# Shaping a nanobody against archaeal metallo-beta-lactamase domain-containing protein 1

The starting nanobody lies across the target's strands and neighbouring loops, using its CDRs and a hydrophobic framework face. Every structure and binding effect here is computed, not measured.

Starting nanobody: QVQLVESGGGLVQAGDSLRLSCAASGLISGISIMGWFRQAPGREREFVASISWNGNINYGTDSVKGRFAISRDNAKNTMYLQMNSLKPEDTAVYYCAALAWDRSGTASTYWGQGTQVTVSS

Target: MVTSVRVIFEGWLHRKDDVLLEAHSTSTLVVTEGHKVLVDTSTKEQRAPLLQGLNAAGLRPEDIDILINTHLHRDHTGNNDLFTSALKMARSEERPDASFMCITEDAEVLPGINLMHTPGHSRGSMSVVVETDDRRYVIAGDAIPTRDNLEKWRPPMINYDRSVALDSMRRIAEIADVIVPGHGNAFEPDPSSWKKR

The predicted pose of the binder on its target:
């Protein structure tokens, strides 16, 4: 059975003079063995494009079985309320409300789908590691907010500890064939941008 | 069609134990994750514990740690919740949930109808 990863809404992040003007997370669909897993739901402002992306994949919100939030900042959770049939997952360090299944350790939640603790941006930031037939995807959330963070070796601007954030970026880059950043489309990491760091 | 049936609820005294069961039945080809949620009157549904197909366990926060234990018998498609040292605040309807495939290969999340647990002081 084929496992697939598809960005259904490409987020973005816009700054001016260190002021965050806009942040809208990427939302990624993982289908494995018939289960539909959604990772992050962007902002409320992006509800219509998110629904369009789901519809283009042949899905409605009630078809999502699992909703994973990489962390609980507002630009990653803005449309969680649409997914009333889903089991919701977030790390306990994010202090999710009681409706979430709390993740306290790295775990394989479905065959080929692993949750990996990648702290730094927030204490409970986690990445979704997806094994497909030919490539390993890492849906990084804001452990890698944009491609530039990895290419220029810069931690997330918002972090509680630079060295922890950089270590999480390294751990992701070491295993990923394809990275889905917190904001932007999927990309293949270039080893020359991180291996000498 | 997959059905989940909870059992084992009842009225007990503070300090007592109960063992809840959730049996999955119907045309099932597999179950990946099973879990317990609970809902007290006037409160939102709350995660209690889950167990995955490979034995990974997660517990809800502080109120259940060290008192409740989840387990799973894959041969019987049955999940259990052992609840020890029960307190009045554990009073709720307990629901089981499962991520499962039916015989046609269709994957879905299933919910049981719930079993009442009442803990008197």
């Amino acid at each position: 059975m084929v496992t697939s990863v598809r960005v259904i809404f490409e987020g973005w992040l816009h700054r001016k003079d260190d002021v965050l003007l806009e942040a809208h997370s990427t939302s990624t669909l993982v289908v494995t063995e018939g289960h539909k897993v959604l990772v992050d739901t962007s902002t409320k402002e992006q509800r219509a494009p998110l629904l369009q992306g789901l519809n283009a994949a042949g899905l409605r919100p009630e078809d999502i079985d699992i909703l994973i939030n990489t962390h609980l900042h507002r630009d990653h959770t803005g449309n969680n309320d649409l997914f009333t049939s889903a089991l919701k997952m977030a790390r306990s360090e994010e202090r999710p409300d009681a409706s979430f299944m709390c993740i306290t350790e790295d775990a394989e939640v479905l065959p080929g789908i692993n949750l990996m603790h990648t702290p730094g941006h927030s204490r409970g930031s986690m990445s979704v590691v997806v094994e497909t037939d030919d490539r390993r995807y890492v849906i990084a959330g804001d452990a890698i907010p944009t491609r530039d963070n990895l290419e220029k070796w810069r931690p997330p601007m918002i972090n509680y500890d630079r060295s922890v954030a950089l270590d999480s970026m390294r751990r992701i880059a070491e295993i990923a064939d394809v990275i889905v950043p917190g904001h932007g489309n999927a990309f293949e990491p270039d080893p020359s941008s991180w291996k000498k760091r | 069609q997959v059905q989940l049936v909870e059992s084992g609820g009842g009225l007990v005294q503070a300090g007592d134990s109960l063992r809840l069961s959730c049996a999955a039945s119907g045309l099932i080809s597999g179950i990946s994750i099973m879990g317990w949620f609970r809902q007290a009157p006037g409160r939102e549904r709350e995660f209690v514990a889950s167990i995955s197909w490979n034995g990974n366990i997660n517990y809800g926060t502080d109120s259940v740690k060290g008192r409740f234990a989840i387990s799973r018998d894959n041969a019987k498609n049955t999940m259990y919740l052992q609840m020890n040292s029960l307190k009045p605040e554990d009073t709720a309807v307990y629901y089981c949930a499962a991520l499962a495939w039916d015989r046609s290969g269709t994957a879905s999340t299933y919910w049981g109808q719930g079993t009442q647990v009442t803990v008197s002081s």

Numbering is sequential along each chain, not an antibody scheme. Each candidate makes substitutions in the current lead, the best nanobody so far.

## 1. N56Q + T109L

N56 grazes target A107 and E108; T109 hydrogen-bonds to target D65's backbone. What do these substitutions do to affinity?

They raise predicted affinity greatly and are kept. Q56 bonds to target D106's backbone, while L109 packs against target A86 and L87. Glutamine's reach and leucine's hydrophobicity may both contribute.

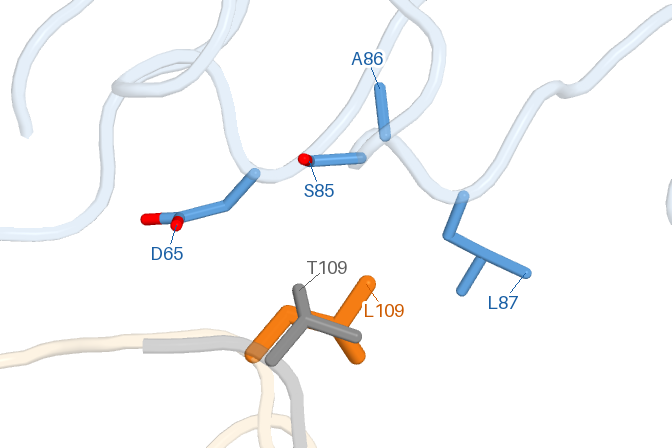
T109L beside target D65, S85, A86 and L87, with the old side chain gray, the new orange and target residues blue. These views use one predicted model apiece and draw its polar contacts as dashes; a bond that most other predictions lack is treated as absent in the text.

## 2. S32P + I33V

S32 skims target V109 and L110; I33 rests on target V109. Would this pair hurt binding?

No, likely no real effect, so the current lead stays. P32 meets target L110, perhaps offsetting the shorter V33's retreat from target V109.

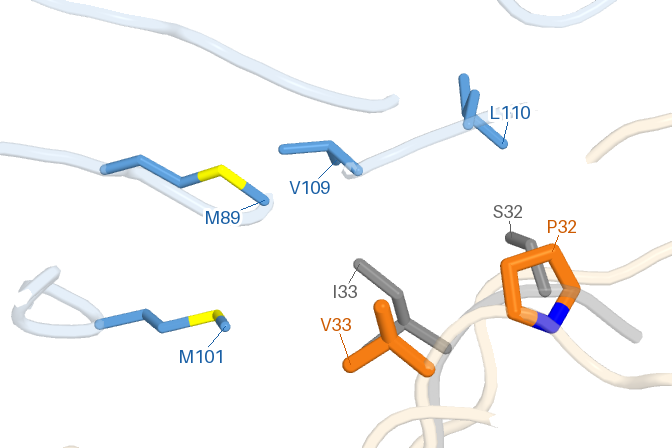
S32P + I33V near target V109 and L110.

## 3. S52F + A107G

S52 has no steady contact; binder A107 lies against target G34 and H35. Would these changes help or hurt?

Help, according to the prediction, and both carry forward. F52 covers hydrophobic target M101, A107 and V109. G107 forms a backbone hydrogen bond with target G34, plausibly because glycine allows a closer approach.

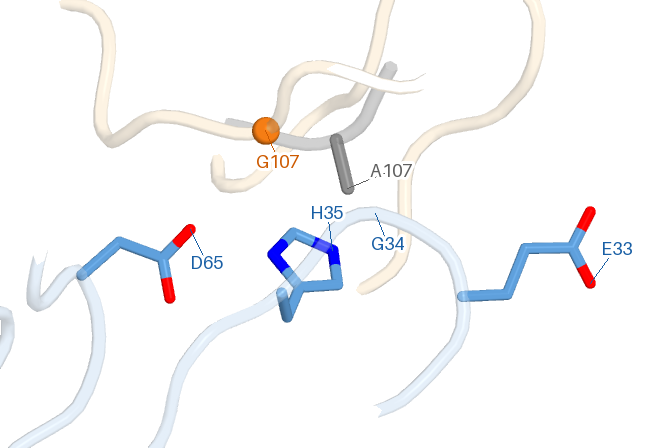
Binder A107G beside target G34 and H35.

## 4. S32T + W53I

S32 hydrogen-bonds to target H35; W53 bonds to target E108's backbone and covers target L110 and P111. What happens to affinity?

It is predicted to fall, and the candidate is dropped. T32 reaches target L110, but I53 finds no lasting partner. Isoleucine probably cannot replace tryptophan's broad, hydrogen-bonding ring.

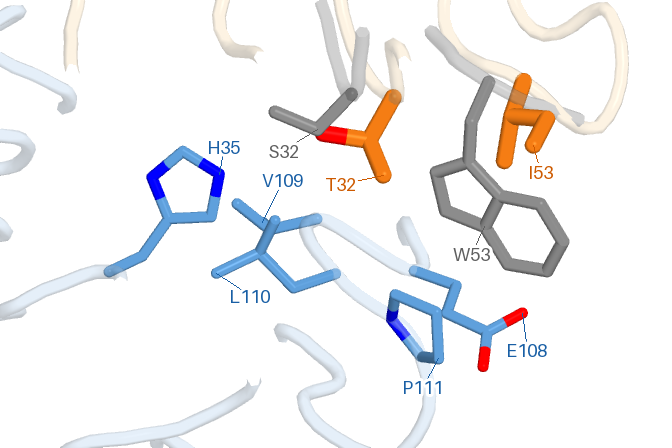
S32T + W53I near target H35, E108, L110 and P111.

## 5. S32G + G107L

S32 bonds to target H35, and G107 to target G34's backbone. Would replacing them hurt how the nanobody sticks?

Yes, it is predicted to hurt badly, so neither substitution stays. Both bonds vanish, and L107 presses on target H35 and D65. Its bulk may hold the loop away.

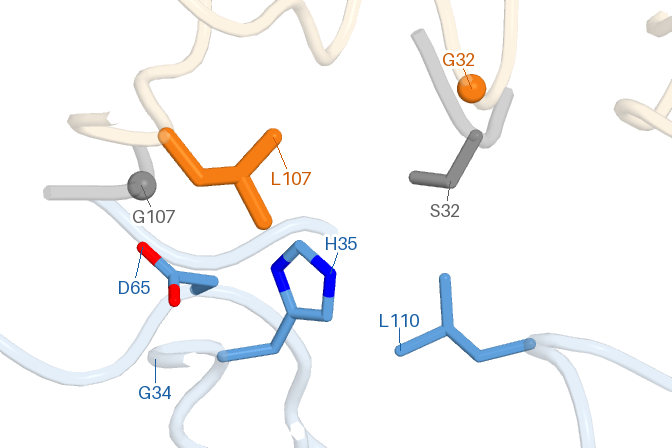
S32G + G107L near target G34, H35 and D65.

## 6. S50I + N58Q

S50 touches target M101; N58 brushes target C102 through T104. Would this pair help or hurt the interaction?

Hurt, as modelled; the current lead stands. I50 still touches target M101 and Q58 bonds to target T104, but G107 loses its bond to target G34. The larger side chains may disturb the fit elsewhere.

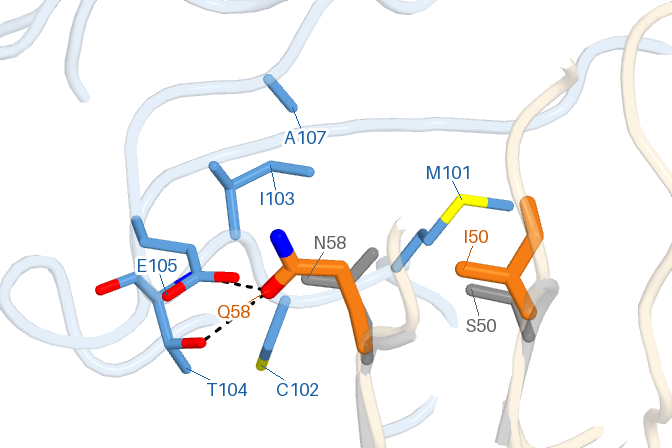
S50I + N58Q beside target M101, I103 and T104.

## 7. A100T + L109Q

A100 grazes target H35; L109 packs against target L87. How does affinity respond?

Predicted affinity drops, and the pair is discarded. T100 adds little, while Q109 leaves target L87 for a bond to target S85's backbone. That polar contact seems a poor exchange for hydrophobic packing.

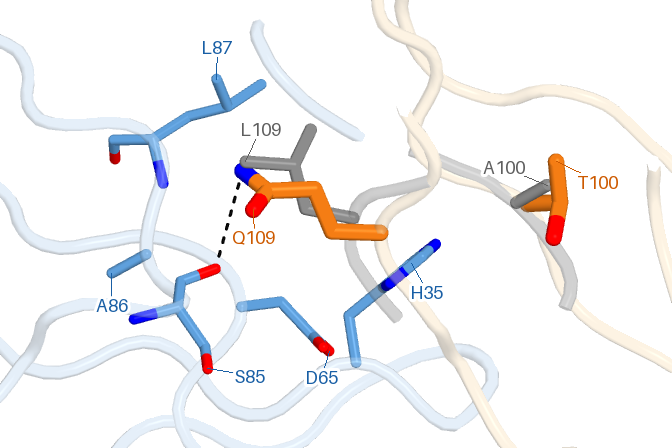
A100T + L109Q near target H35, S85 and L87.

## 8. S29R + S108G

S29 lacks a steady partner; S108's backbone bonds to target D65. Would these substitutions hurt binding?

No, they are expected to help, and this becomes the current lead. R29 forms a salt bridge with target E33, and G108 retains the backbone bond. Charge pairing is a plausible contributor, though neither substitution is tested alone.

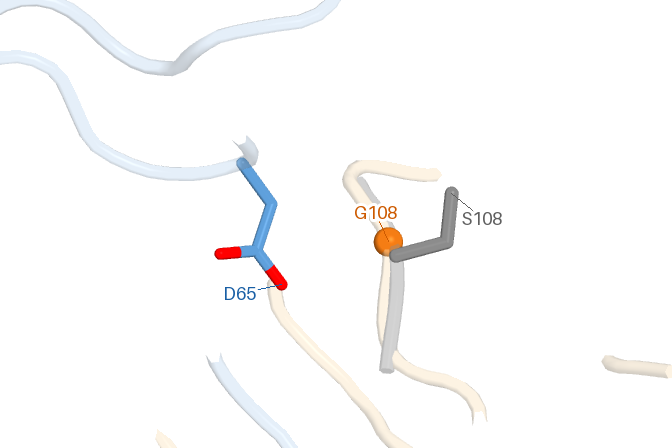
S108G beside target D65.

## 9. N54T + Q56V

N54 skims target E108; Q56 bonds to target D106's backbone and touches target A107. Would changing them help or hurt?

Neither, really, in the prediction, so nothing carries forward. T54 stays peripheral, and V56 packs against target E105, perhaps compensating for the lost bond.

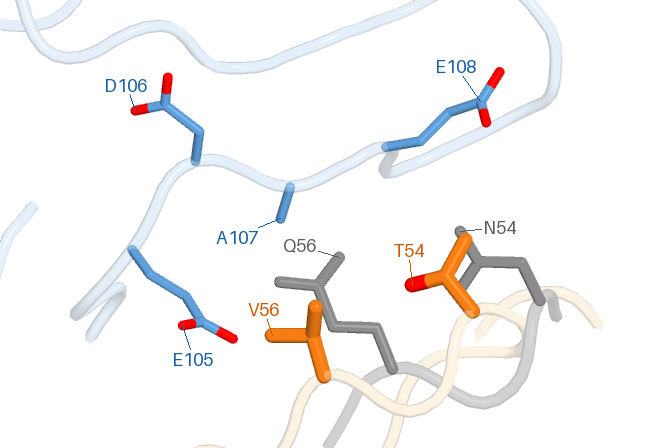
N54T + Q56V near target E105 through E108.

## 10. F52Q + N58D

F52 covers target M101, A107 and V109; N58 lightly meets target C102 through T104. What does this pair do to affinity?

It reduces computed affinity and is set aside. D58 bonds to target T104, but Q52 only brushes the hydrophobic patch, which probably suits a ring better than a polar amide.

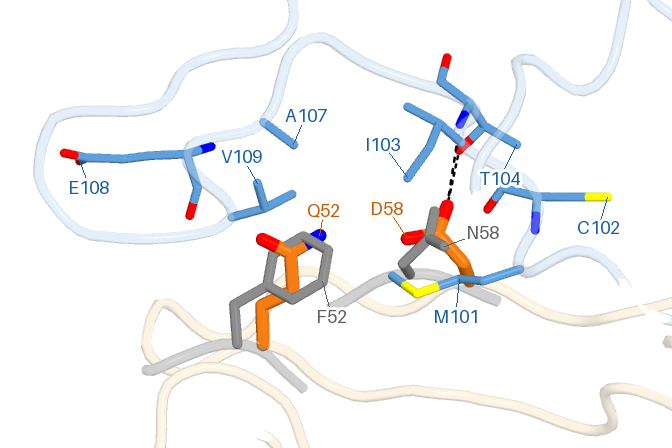
F52Q + N58D near target M101, T104, A107 and V109.

## 11. F52W + G105T

F52 occupies that same patch; G105 grazes target G34. Would this candidate bind less well?

Yes, that is the prediction, and the current lead remains. W52 additionally reaches target I103 and E108, while T105 skims target E33. Tryptophan may crowd its neighbours, or threonine may restrict CDR3; the contacts do not settle it.

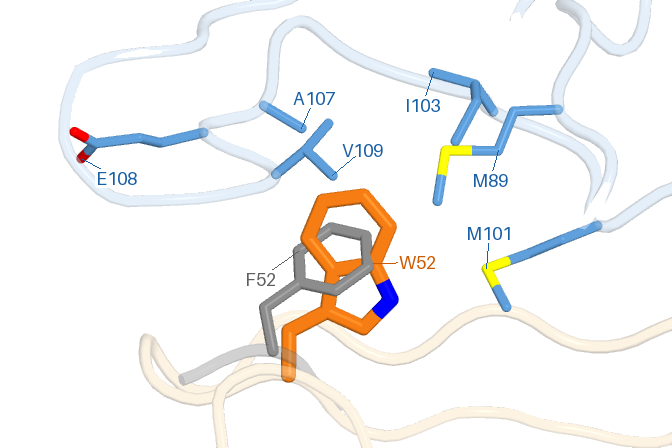
F52W beside target M101, I103, A107, E108 and V109.

## 12. L99F + G105L

L99 nestles against target H35, D65 and I66; G105 brushes target G34. Would these substitutions help or hurt?

They hurt modelled binding and are dropped. F99 meets target I66, M89 and V109, and L105 grazes target P111. The nanobody shifts and loses R29's salt bridge, possibly to accommodate the added bulk.

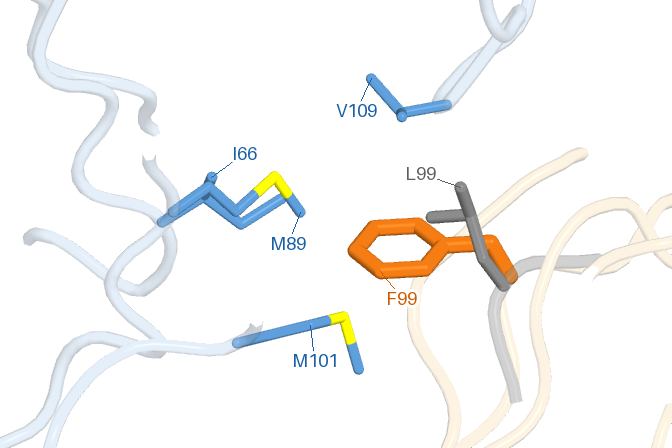
L99F near target I66, M89 and V109, with the old binder overlaid on the new pose.

## 13. I28V + N54S

I28 makes no lasting contact; N54 scarcely reaches target E108. What becomes of affinity?

Predicted affinity stays about level, and the current lead holds. Neither new residue engages the target steadily, which may explain the tolerance.

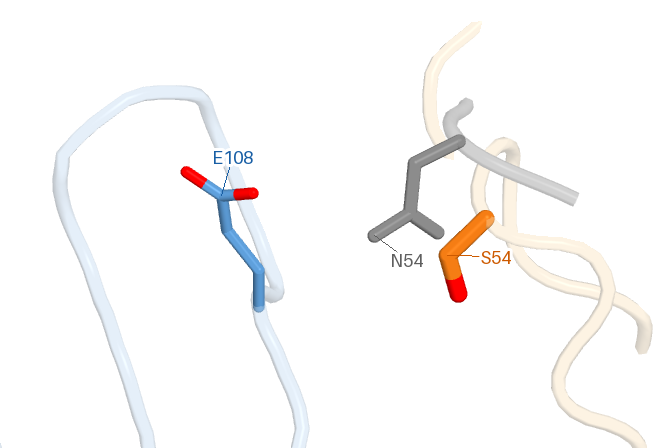
N54S near target E108.

## 14. R29S + L109W

R29 pairs with target E33; L109 rests on target L87. Would replacing them hurt binding?

No real effect is predicted, and neither substitution is kept. The salt bridge disappears, while W109 retains target L87 and bonds to target D65's backbone. A loss and a gain may cancel.

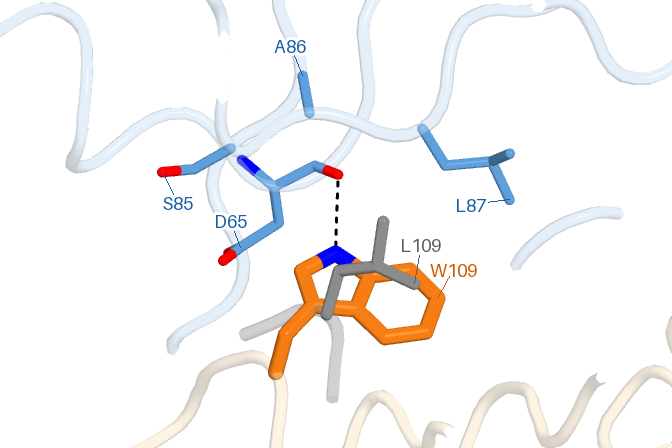
L109W beside target D65 and L87.

## 15. N54I + T106E

N54 grazes target E108, and T106 target G34. Would this pair help or hurt?

Hurt, by prediction, so it is discarded. I54 stays marginal and E106 finds no steady partner. Repulsion from nearby acidic target residues is possible, but the contacts give no clear explanation.

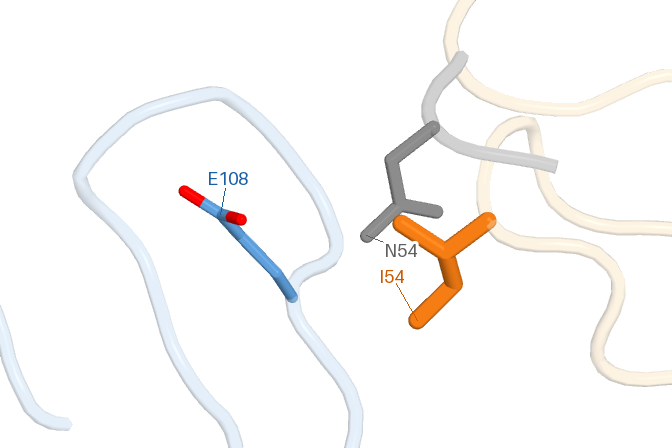
N54I near target E108.

## What this target wants

The best design is candidate 8, carrying S29R + S52F + N56Q + A107G + S108G + T109L. It is predicted to bind far better than the start, with a confidently modelled interface.

Final nanobody: QVQLVESGGGLVQAGDSLRLSCAASGLIRGISIMGWFRQAPGREREFVASIFWNGQINYGTDSVKGRFAISRDNAKNTMYLQMNSLKPEDTAVYYCAALAWDRSGTGGLYWGQGTQVTVSS

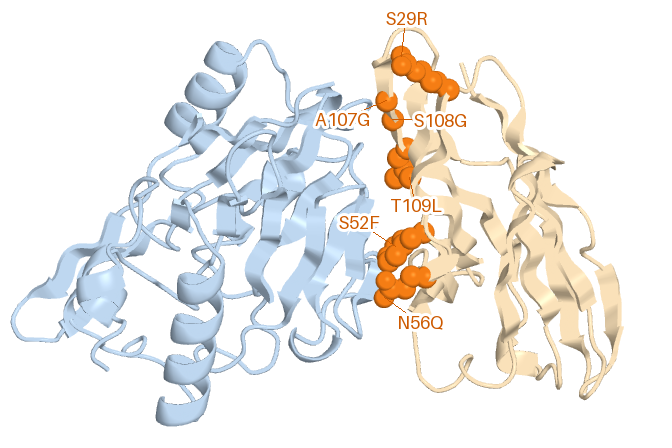
The final complex, with the target pale blue, the binder pale orange and side chains changed from the start as orange spheres.

The predictions favor hydrophobic coverage: phenylalanine at binder position 52 over target M101 and V109, tryptophan at 53 by target P111, leucine at 99 against target I66, and a large hydrophobic residue at 109 on target L87. Framework F37 and F47 extend this surface.

Around it, they favor glycine at binder positions 107 and 108, whose backbones bond to target G34 and D65, and possibly arginine at 29 facing target E33.

Because substitutions come in pairs, individual effects remain inferences. Still, the predictions discourage polar replacements at binder positions 52 and 109, losing the ring at 53, and extra bulk at 99, 105 or 107. Added contacts alone do not ensure better predicted binding.